The binder covered a mixed surface on a DUF4440 domain-containing protein from Flavobacterium: a hydrophobic patch on the helices, nonpolar side chains on the neighbouring strands, and a rim of largely polar and charged loops. All structures and effects on binding described here came from a prediction model, and none from a laboratory experiment.

The target sequence was: MKYCLASLLLFLTIQTNAQVDKELYLTAQKMDSLLFAEGFNKCNYKILDQILADDLEFYHDKGGIKNKKEFIDATRNNICNSPNGKITREVVKGSTEVYPLEKNGKIYGFLQNGLHEFYIQEPGKKLYKTGRAKFSCLWLLATNGSWKLKRVFSYDHQASE

The starting binder was this nanobody: QVQLVESGGGLVQAGGSLRLSCAASGILREILSMGWYRQAPGKERELVAGIFSFFAVTYYADSVKGRFTISRDNAKNTVYLQMNSLKPEDTAVYYCAARSRESPLDYYWGQGTQVTVSS

This is the structural model for those sequences.
């Protein structure tokens, strides 16, 4: 009877933690898709403005640091309005890791790690993978319940063959 | 770092020709695309022509199509802009630009070369 009760309490603790981890993982996938698939890849600057924190810092291991305005401006001018071909970004399937950030048992954010790849399509040609990098995103929960992207690290960039 | 050096600008009479060159130095396998932009006084910088690294697809502004030809010499990592049938409206500073695979949000720019087409 003692060992059965202890095993049940341990089992409930594991299930509770697994449920929280699953929900946060799905949140990370949703937020990444909104920001990059809908915002960046589809040139939706309203979505970028809504999801990026006002004090965003984007750290790129080759391109340096961009704030929110610089990131949106570079996306508009150098990616979306560029005649030199549009760049798109995709997360490598299965590479996402999510780590909750807590204070006093309350989640205030999460760290999303993964691998992402970049593509270009030259007019009339097949889609071409241009490179791959590691990334980390710091997501914070705002007081109104929305998720904001506060820090991005894109690093270990490697060109594709 | 990629560095771009333009040459070949100058003064030419309308109807004449010039050939611009842009030599790229640095890590050259990482060039995704190269192109030429121009800026006339009081105007925004505009695309003239560009070439992609992998399939060598070219593109041109409507205003120069049929008159200008972009080409690339991979052995020298040099991009050329052959400008024929020049018009006074082509007068501008011409800038070479490159986009790296490693930092596609950023362009590398040359210092520019002046092209002046007289009547």
């Amino acid at each position: 009877m003692k060992y059965c009760l202890a095993s049940l309490l341990l089992f409930l603790t594991i299930q509770t933690n697994a449920q929280v981890d699953k929900e946060l993982y799905l949140t990370a996938q949703k937020m990444d898709s909104l920001l990059f698939a809908e915002g960046f890849n589809k040139c939706n600057y309203k979505i970028l403005d809504q999801i990026l924190a006002d004090d965003l810092e984007f750290y790129h291991d080759k391109g340096g640091i961009k704030n929110k305005k610089e990131f949106i401006d570079a996306t508009r001018n150098n990616i979306c309005n560029s005649p030199n071909g549009k760049i798109t970004r995709e997360v490598v399937k299965g590479s996402t890791e999510v780590y909750p950030l807590e204070k006093n048992g309350k989640i205030y954010g999460f760290l999303q790690n993964g691998l992402h790849e970049f593509y270009i399509q030259e007019p009339g040609k097949k889609l071409y993978k241009t490179g791959r990098a590691k990334f980390s995103c710091l997501w914070l929960l705002a007081t109104n319940g929305s998720w904001k992207l506060k820090r991005v690290f894109s690093y270990d960039h490697q060109a594709s063959e | 770092q990629v560095q771009l050096v333009e040459s070949g600008g100058g003064l030419v009479q309308a109807g004449g020709s010039l050939r611009l060159s842009c030599a790229a130095s640095g890590i050259l396998r990482e060039i995704l695309s190269m192109g030429w932009y121009r800026q006339a006084p009081g105007k925004e910088r505009e695309l003239v022509a560009g070439i992609f690294s992998f399939f060598a697809v070219t593109y041109y502004a409507d205003s120069v199509k049929g008159r200008f030809t972009i080409s690339r010499d991979n052995a020298k990592n040099t991009v050329y802009l052959q400008m024929n049938s020049l018009k006074p409206e082509d007068t501008a500073v011409y800038y070479c630009a490159a986009r790296s695979r490693e930092s596609p949000l950023d362009y590398y720019w040359g210092q520019g070369t002046q092209v002046t087409v007289s009547s």

Residues are numbered sequentially along each chain, without an antibody numbering scheme. The binder's CDR3 placed L105 against target F40, F71, A74 and I79, while its CDR2 lay along the target loop around E122. Each round altered the parent sequence, meaning the best design up to that point.

The first round, A56H+R99V, was predicted to impair binding. Binder R99 in CDR3 had hydrogen-bonded to the backbone of target N84 and G85, whereas A56 in CDR2 only grazed target E122. Valine has neither arginine's reach nor its hydrogen-bond donors, which may explain the loss. The model could not place the variant reliably, however, and the histidine may also have contributed.

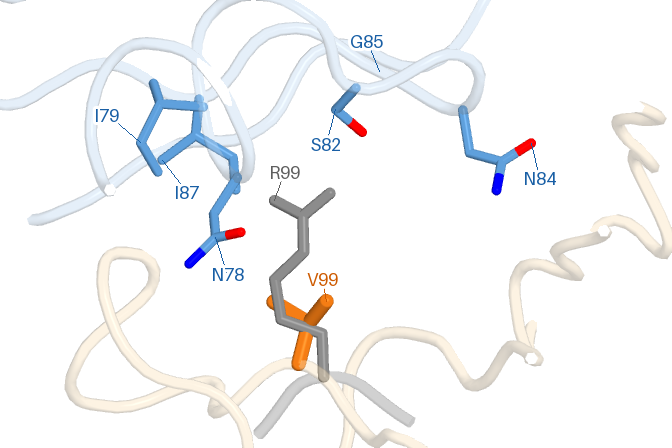
R99V beside target N78, S82, N84 and G85, with the old side chain in gray, the new one in orange and target residues in blue. The close-ups each come from a single predicted structure, whose polar contacts are dashed; the discussion ignores those that don't recur across predictions.

With S33K+Y59F, the modelled interaction got weaker. Binder S33 in CDR1 had lain at the edge of target N84, and Y59 in CDR2 had rested on target P83. Phenylalanine keeps the ring, so the long, charged lysine was a plausible culprit, but no dependable structure emerged to support this.

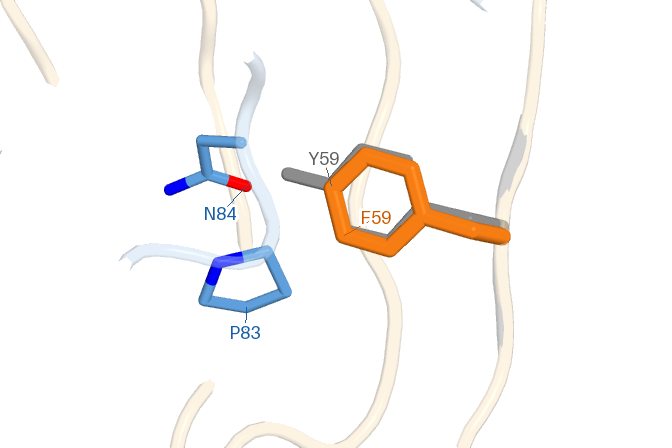
Y59F near target P83 and N84, with the variant laid onto the earlier design's pose.

E102D+Y107V, both in CDR3, made the nanobody less likely to bind, by the model. Binder E102 had lain against target K62, with a backbone hydrogen bond to H60. Binder Y107 had leaned on target N78 and hydrogen-bonded to S82 and N84. Aspartate shortens the first side chain, and valine removes the ring and hydroxyl of the second. The binding mode became uncertain, and either change could have been responsible.

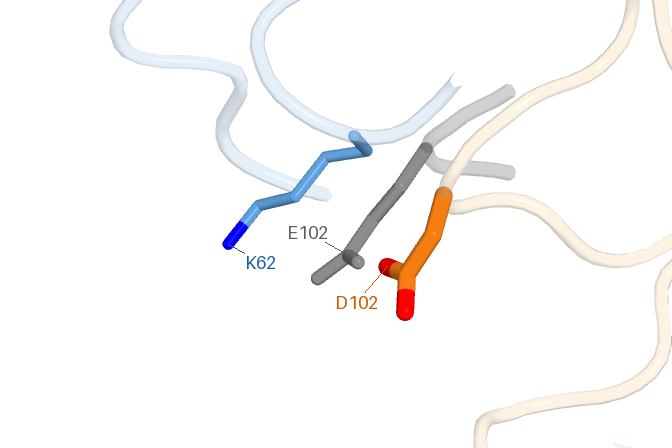
E102D next to target K62.

D106S+Y107S was predicted to destabilize the complex. Binder D106 in CDR3 had formed a salt bridge with target K66. A pair of small, neutral serines could supply neither that charge nor the tyrosine's surface against target N78, a likely reason why no convincing complex was found.

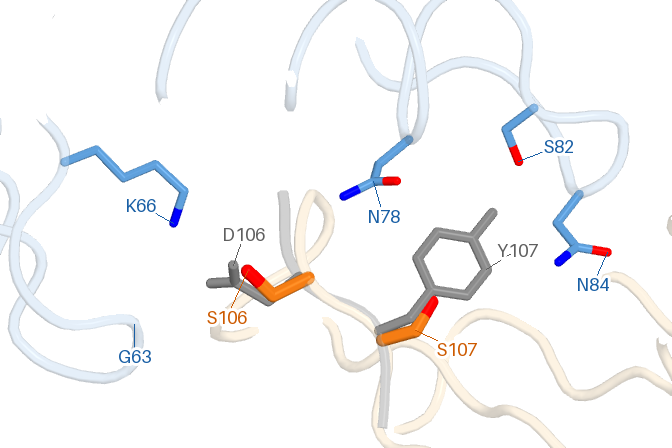
D106S+Y107S near target K66, N78, S82 and N84, with the variant laid onto the earlier design's pose.

F55Y was predicted to improve binding greatly, and it entered the parent sequence. This CDR2 residue kept its backbone hydrogen bond to target E122 and its contact with E122 and K125, while trading K126 for Y128. Elsewhere, binder R99 gained contact with target I87, and binder F54 and R101 lost hydrogen bonds to target E122 and S160. Tyrosine may suit a site where charged and aromatic residues meet, but its hydroxyl had no evident partner, and the contacts did not account for so large a gain.

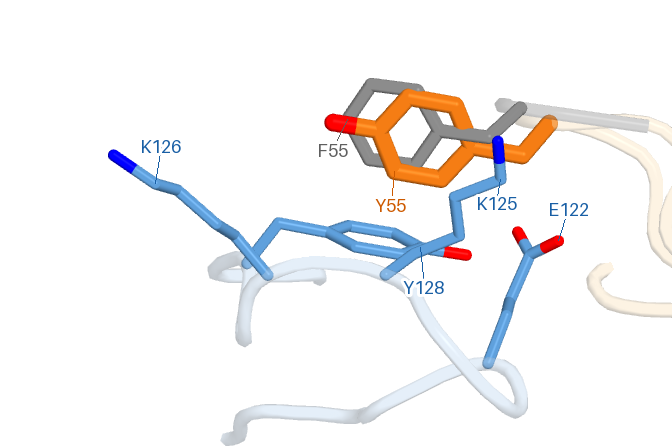
F55Y among target E122, K125, K126 and Y128.

After R101Y+E102W, the modelled interaction got much weaker. In CDR3, binder R101 had lain across target T130 and A159, and E102 against target K62 and H157. Adjacent bulky rings may have fitted poorly where flexible chains had been, although the model offered no trustworthy arrangement to inspect.

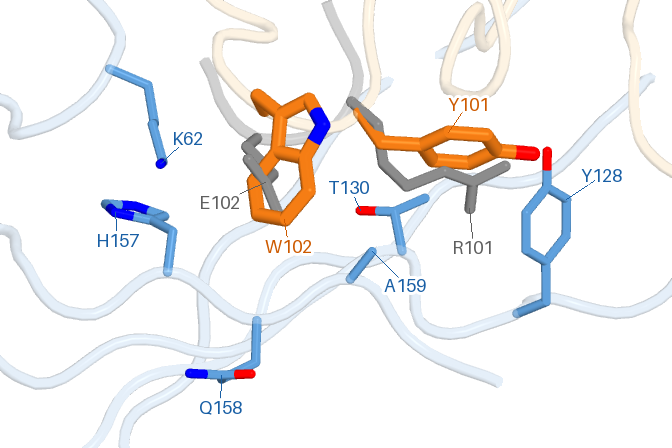
R101Y+E102W near target K62, T130, H157 and A159.

L32Y+E102K was predicted to impair binding severely, leaving the nanobody without a well-defined placement. Binder L32 in CDR1 had made a hydrophobic contact with target I120, where tyrosine might have been too large. Lysine at binder position 102 would also have brought a positive charge close to target K62. Crowding and repulsion were both possible causes.

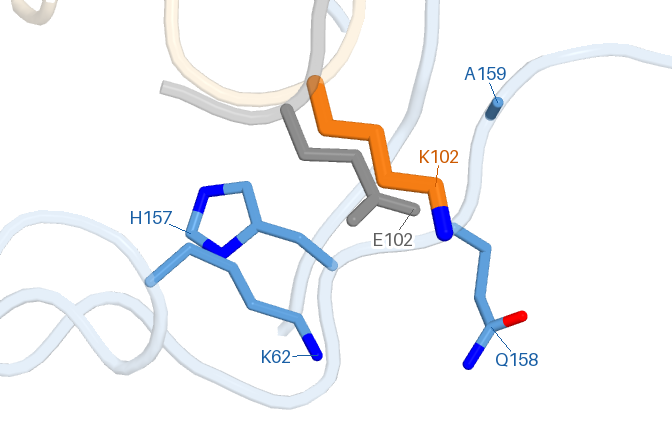
E102K near target K62, H157, Q158 and A159.

By the model, F52W+D106N left the design far less likely to bind. Binder F52 in CDR2 had sat between two target loops, touching N84 and G85 on one side and I120, E122 and P123 on the other. Tryptophan may have overfilled that space, while asparagine removed the charge paired with target K66. No reliable structure distinguished these explanations.

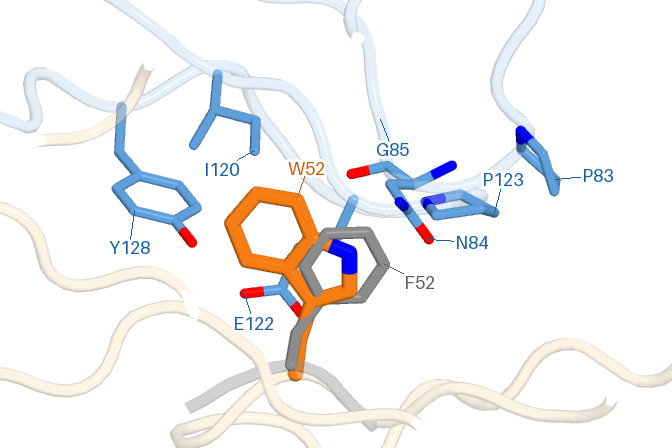
F52W near target N84, G85, I120, E122 and P123, with the variant laid onto the earlier design's pose.

R101K+P104L was predicted to stabilize the complex, and both CDR3 changes were carried forward. Lysine preserved the arginine's charge and its contacts with target T130 and A159. The proline had touched target I87, whereas leucine reached F118 on a strand. Binder E30 and E102 also gained contact with target A159, though binder Y37 lost its hydrogen bond to N84 and F52 drew away from G85 and P123. Leucine against an aromatic ring offered a reasonable explanation, but its effect was not separated from that of the lysine.

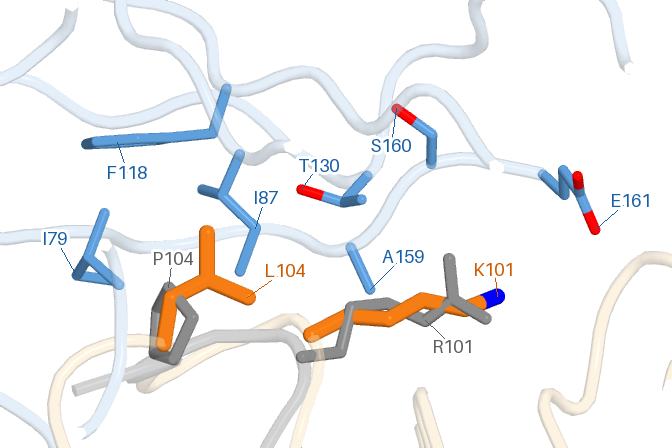
R101K+P104L near target I87, F118, T130 and A159.

For L105F, the modelled interaction got weaker. The CDR3 leucine had nestled against target F58, F71, A74 and I79, with a backbone hydrogen bond to N78. Phenylalanine kept all of these and added F40 and T75, while binder R99 lost a hydrogen bond to target S82. The wider contact did not pay off, perhaps because a rigid ring fitted this hydrophobic patch less comfortably than leucine.

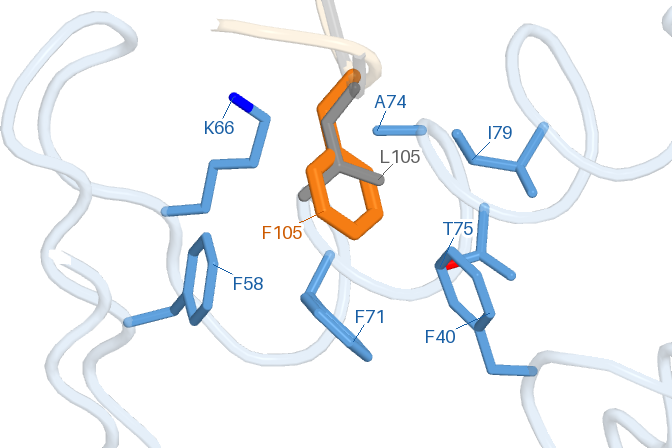
L105F against target F40, F58, F71, A74, T75 and I79.

F52I+R99G was predicted to destabilize the complex markedly. Binder F52 had bridged target N84, I120 and E122, and R99 had hydrogen-bonded to target S82 and the N78 backbone. Glycine removes that side chain entirely and may loosen CDR3, while isoleucine replaces a flat ring with a branched shape. The model settled on no clear binding mode, and neither change could be blamed alone.

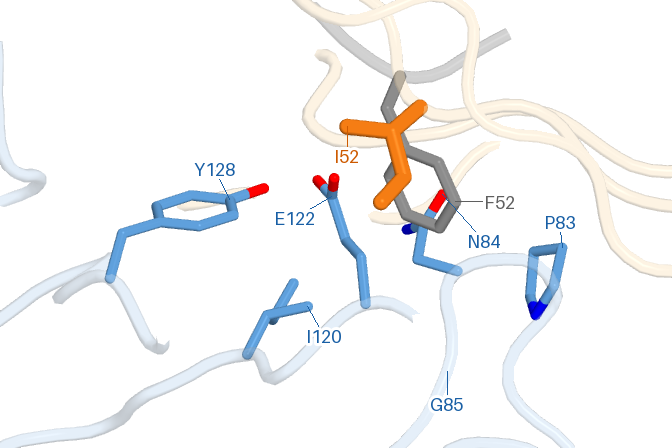
F52I near target N84, G85, I120 and E122.

V57T+E102L made binding more likely, by the model, and the pair joined the parent sequence. In CDR2, valine had only brushed the target, but the similarly sized threonine hydrogen-bonded to target E122 and lay against P123. In CDR3, leucine kept the glutamate's contacts with target K62 and A159, added H157 and Q158, and made a backbone hydrogen bond to H60. Binder Y55 also recovered a backbone bond to target E122 that had lapsed, and L104 reached I87. Both a well-placed hydroxyl and better nonpolar contact could have helped.

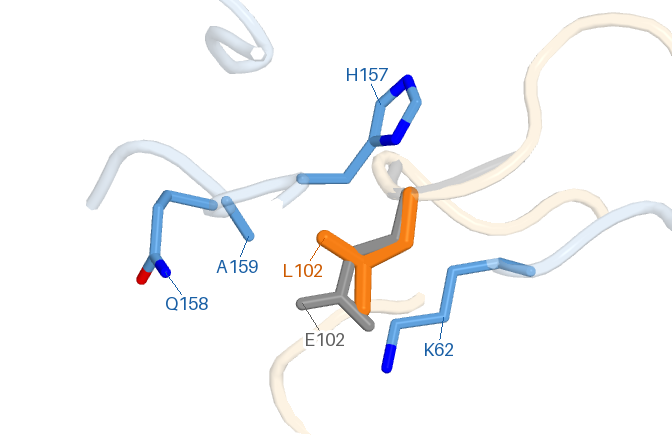
E102L among target K62, H157, Q158 and A159.

D106Y was predicted to impair binding. The tyrosine spread over target H60, G63 and K66 and hydrogen-bonded to K66 and the G63 backbone, but the salt bridge was gone, as was binder S103's contact with target K62. This isolated change suggested that charge pairing was worth more here than added surface, consistent with the earlier serine and asparagine variants.

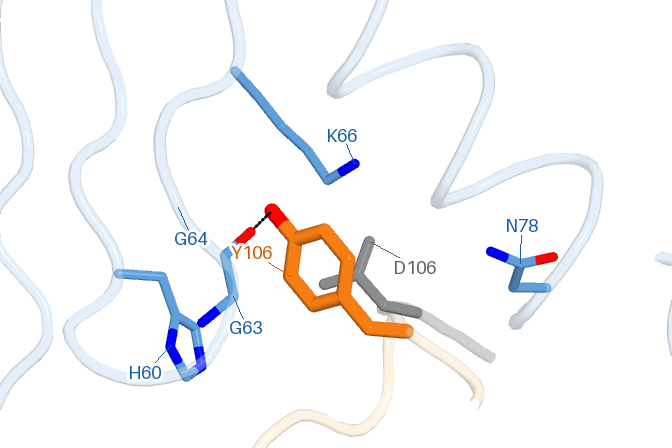
D106Y near target H60, G63 and K66.

The modelled interaction got far weaker with T57I+L104M. Isoleucine, lacking a hydroxyl, gave up the hydrogen bond to target E122 and touched K125 instead. Binder Y55 lost its backbone bond to E122, and F52 lost contact with target I120. Methionine retained target I87 and F118 and added T130. The contacts therefore pointed toward a disturbed CDR2, without clearing the methionine.

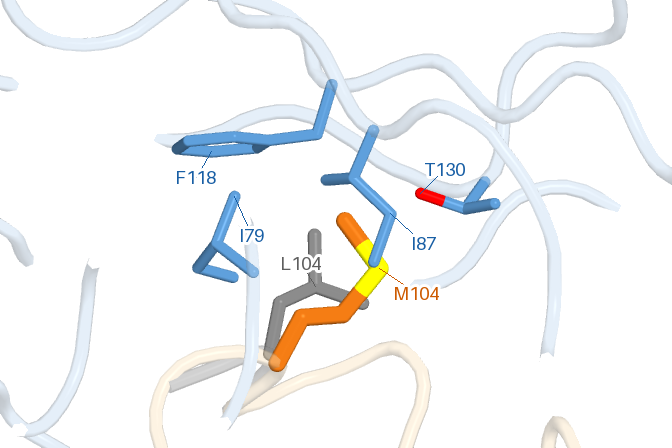
L104M near target I87, F118 and T130.

E30L left predicted binding essentially unchanged and was not retained. Glutamate and leucine alike only skimmed target A159 from CDR1, so this position was probably too peripheral for its chemistry to matter much.

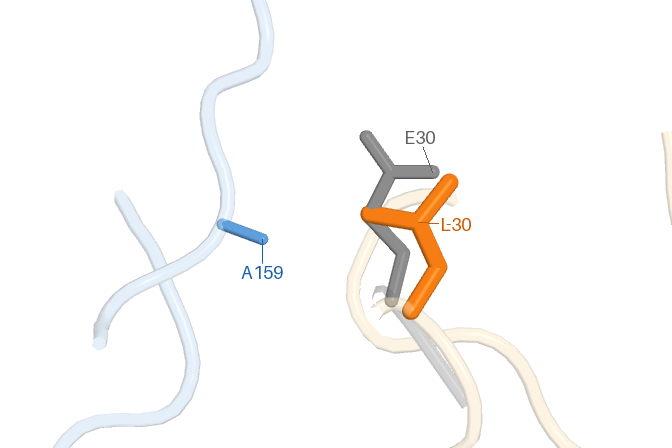
E30L near target A159.

F52L+F54K had little effect on the modelled interaction, and the parent sequence stood. In CDR2, leucine kept target N84 and E122 but lost I120, while lysine lay against target Y128 as phenylalanine had. Binder Y55's backbone bond to E122 also disappeared. Neither ring seemed essential, unless the two changes offset each other.

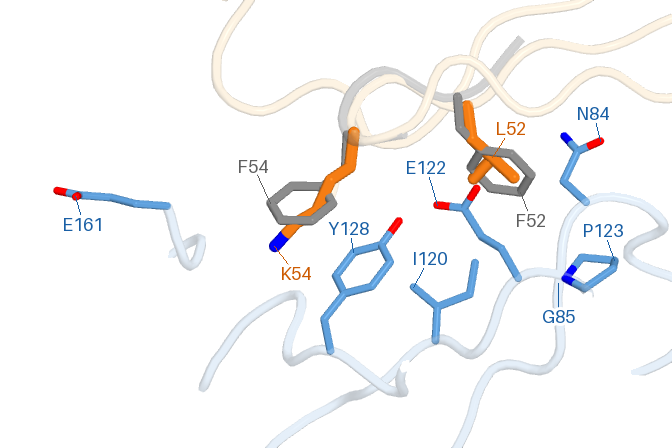
F52L+F54K near target N84, I120, E122 and Y128.

With F52L+Y107N, the complex was predicted to be about as stable as before, so neither change was kept. Leucine again fell short of target I120, and asparagine scarcely met target N78. Binder R99 moved against N78, possibly compensating. The result cautioned against blaming the earlier losses on the removal of binder Y107 alone.

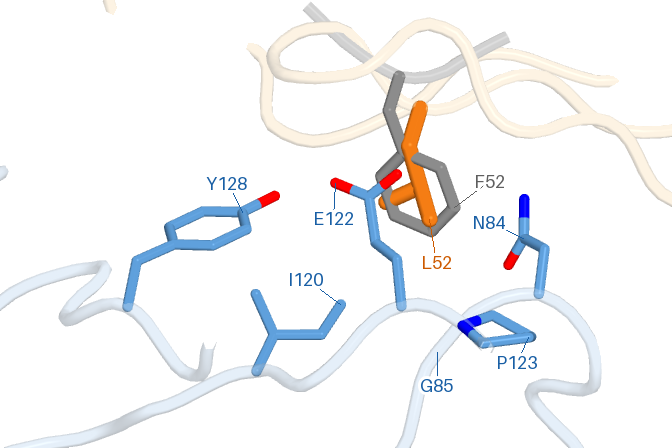
F52L near target N84, G85, I120 and E122.

F52L+A56G was about as likely to bind as the parent sequence, by the model, and did not replace it. Leucine still touched target N84 and E122, while glycine gave up alanine's marginal contact with E122. Binder Y55 and T57 lost some of their hold on E122, but binder S33 and R99 gained hydrogen bonds to target N84 and S82, which may have balanced the loss.

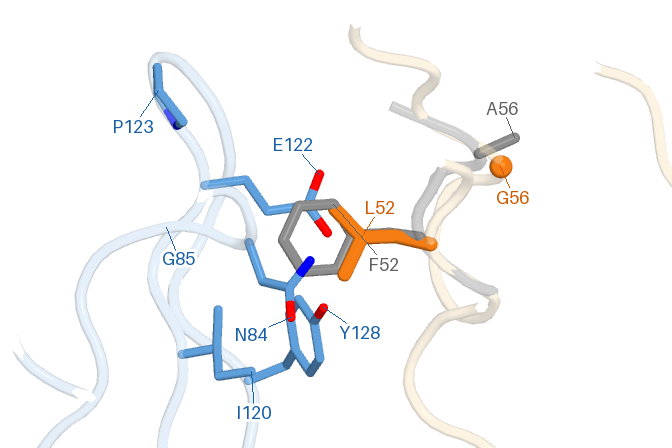
F52L+A56G near target N84, I120, E122 and P123.

The best design overall carried F55Y+V57T+R101K+E102L+P104L. It was predicted to bind far better than the starting nanobody, with a confidently modelled interface.

Its sequence was: QVQLVESGGGLVQAGGSLRLSCAASGILREILSMGWYRQAPGKERELVAGIFSFYATTYYADSVKGRFTISRDNAKNTVYLQMNSLKPEDTAVYYCAARSKLSLLDYYWGQGTQVTVSS

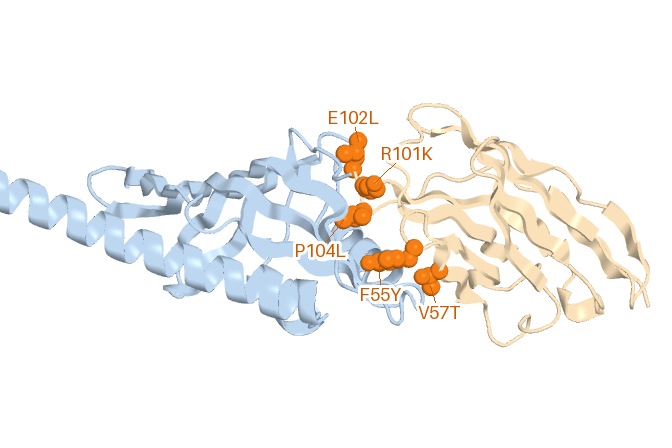
The whole final complex, with the target in pale blue, the binder in pale orange and the side chains that differ from the start as orange spheres.

For this target, the predictions favored a CDR3 with leucine at binder position 105 against target F71, A74 and I79, and aspartate at 106 paired with target K66. An aromatic replacement at either position weakened modelled binding despite adding contacts. On the evidence of paired changes, they also favored leucines at binder positions 102 and 104, facing target K62 and H157 and target I87 and F118 respectively, with long, basic side chains at 99 and 101. In CDR2, they favored tyrosine at 55, the clearest single gain, and threonine at 57 to hydrogen-bond with target E122.

Binder position 30 tolerated change, as did 54, 56 and 107 in some combinations, and 52 accepted leucine in place of phenylalanine. The predictions argued against removing the charge at 106 and, less certainly because other changes came along, against shortening R99, removing the hydroxyl at 57, or placing tryptophan at 52 or 102.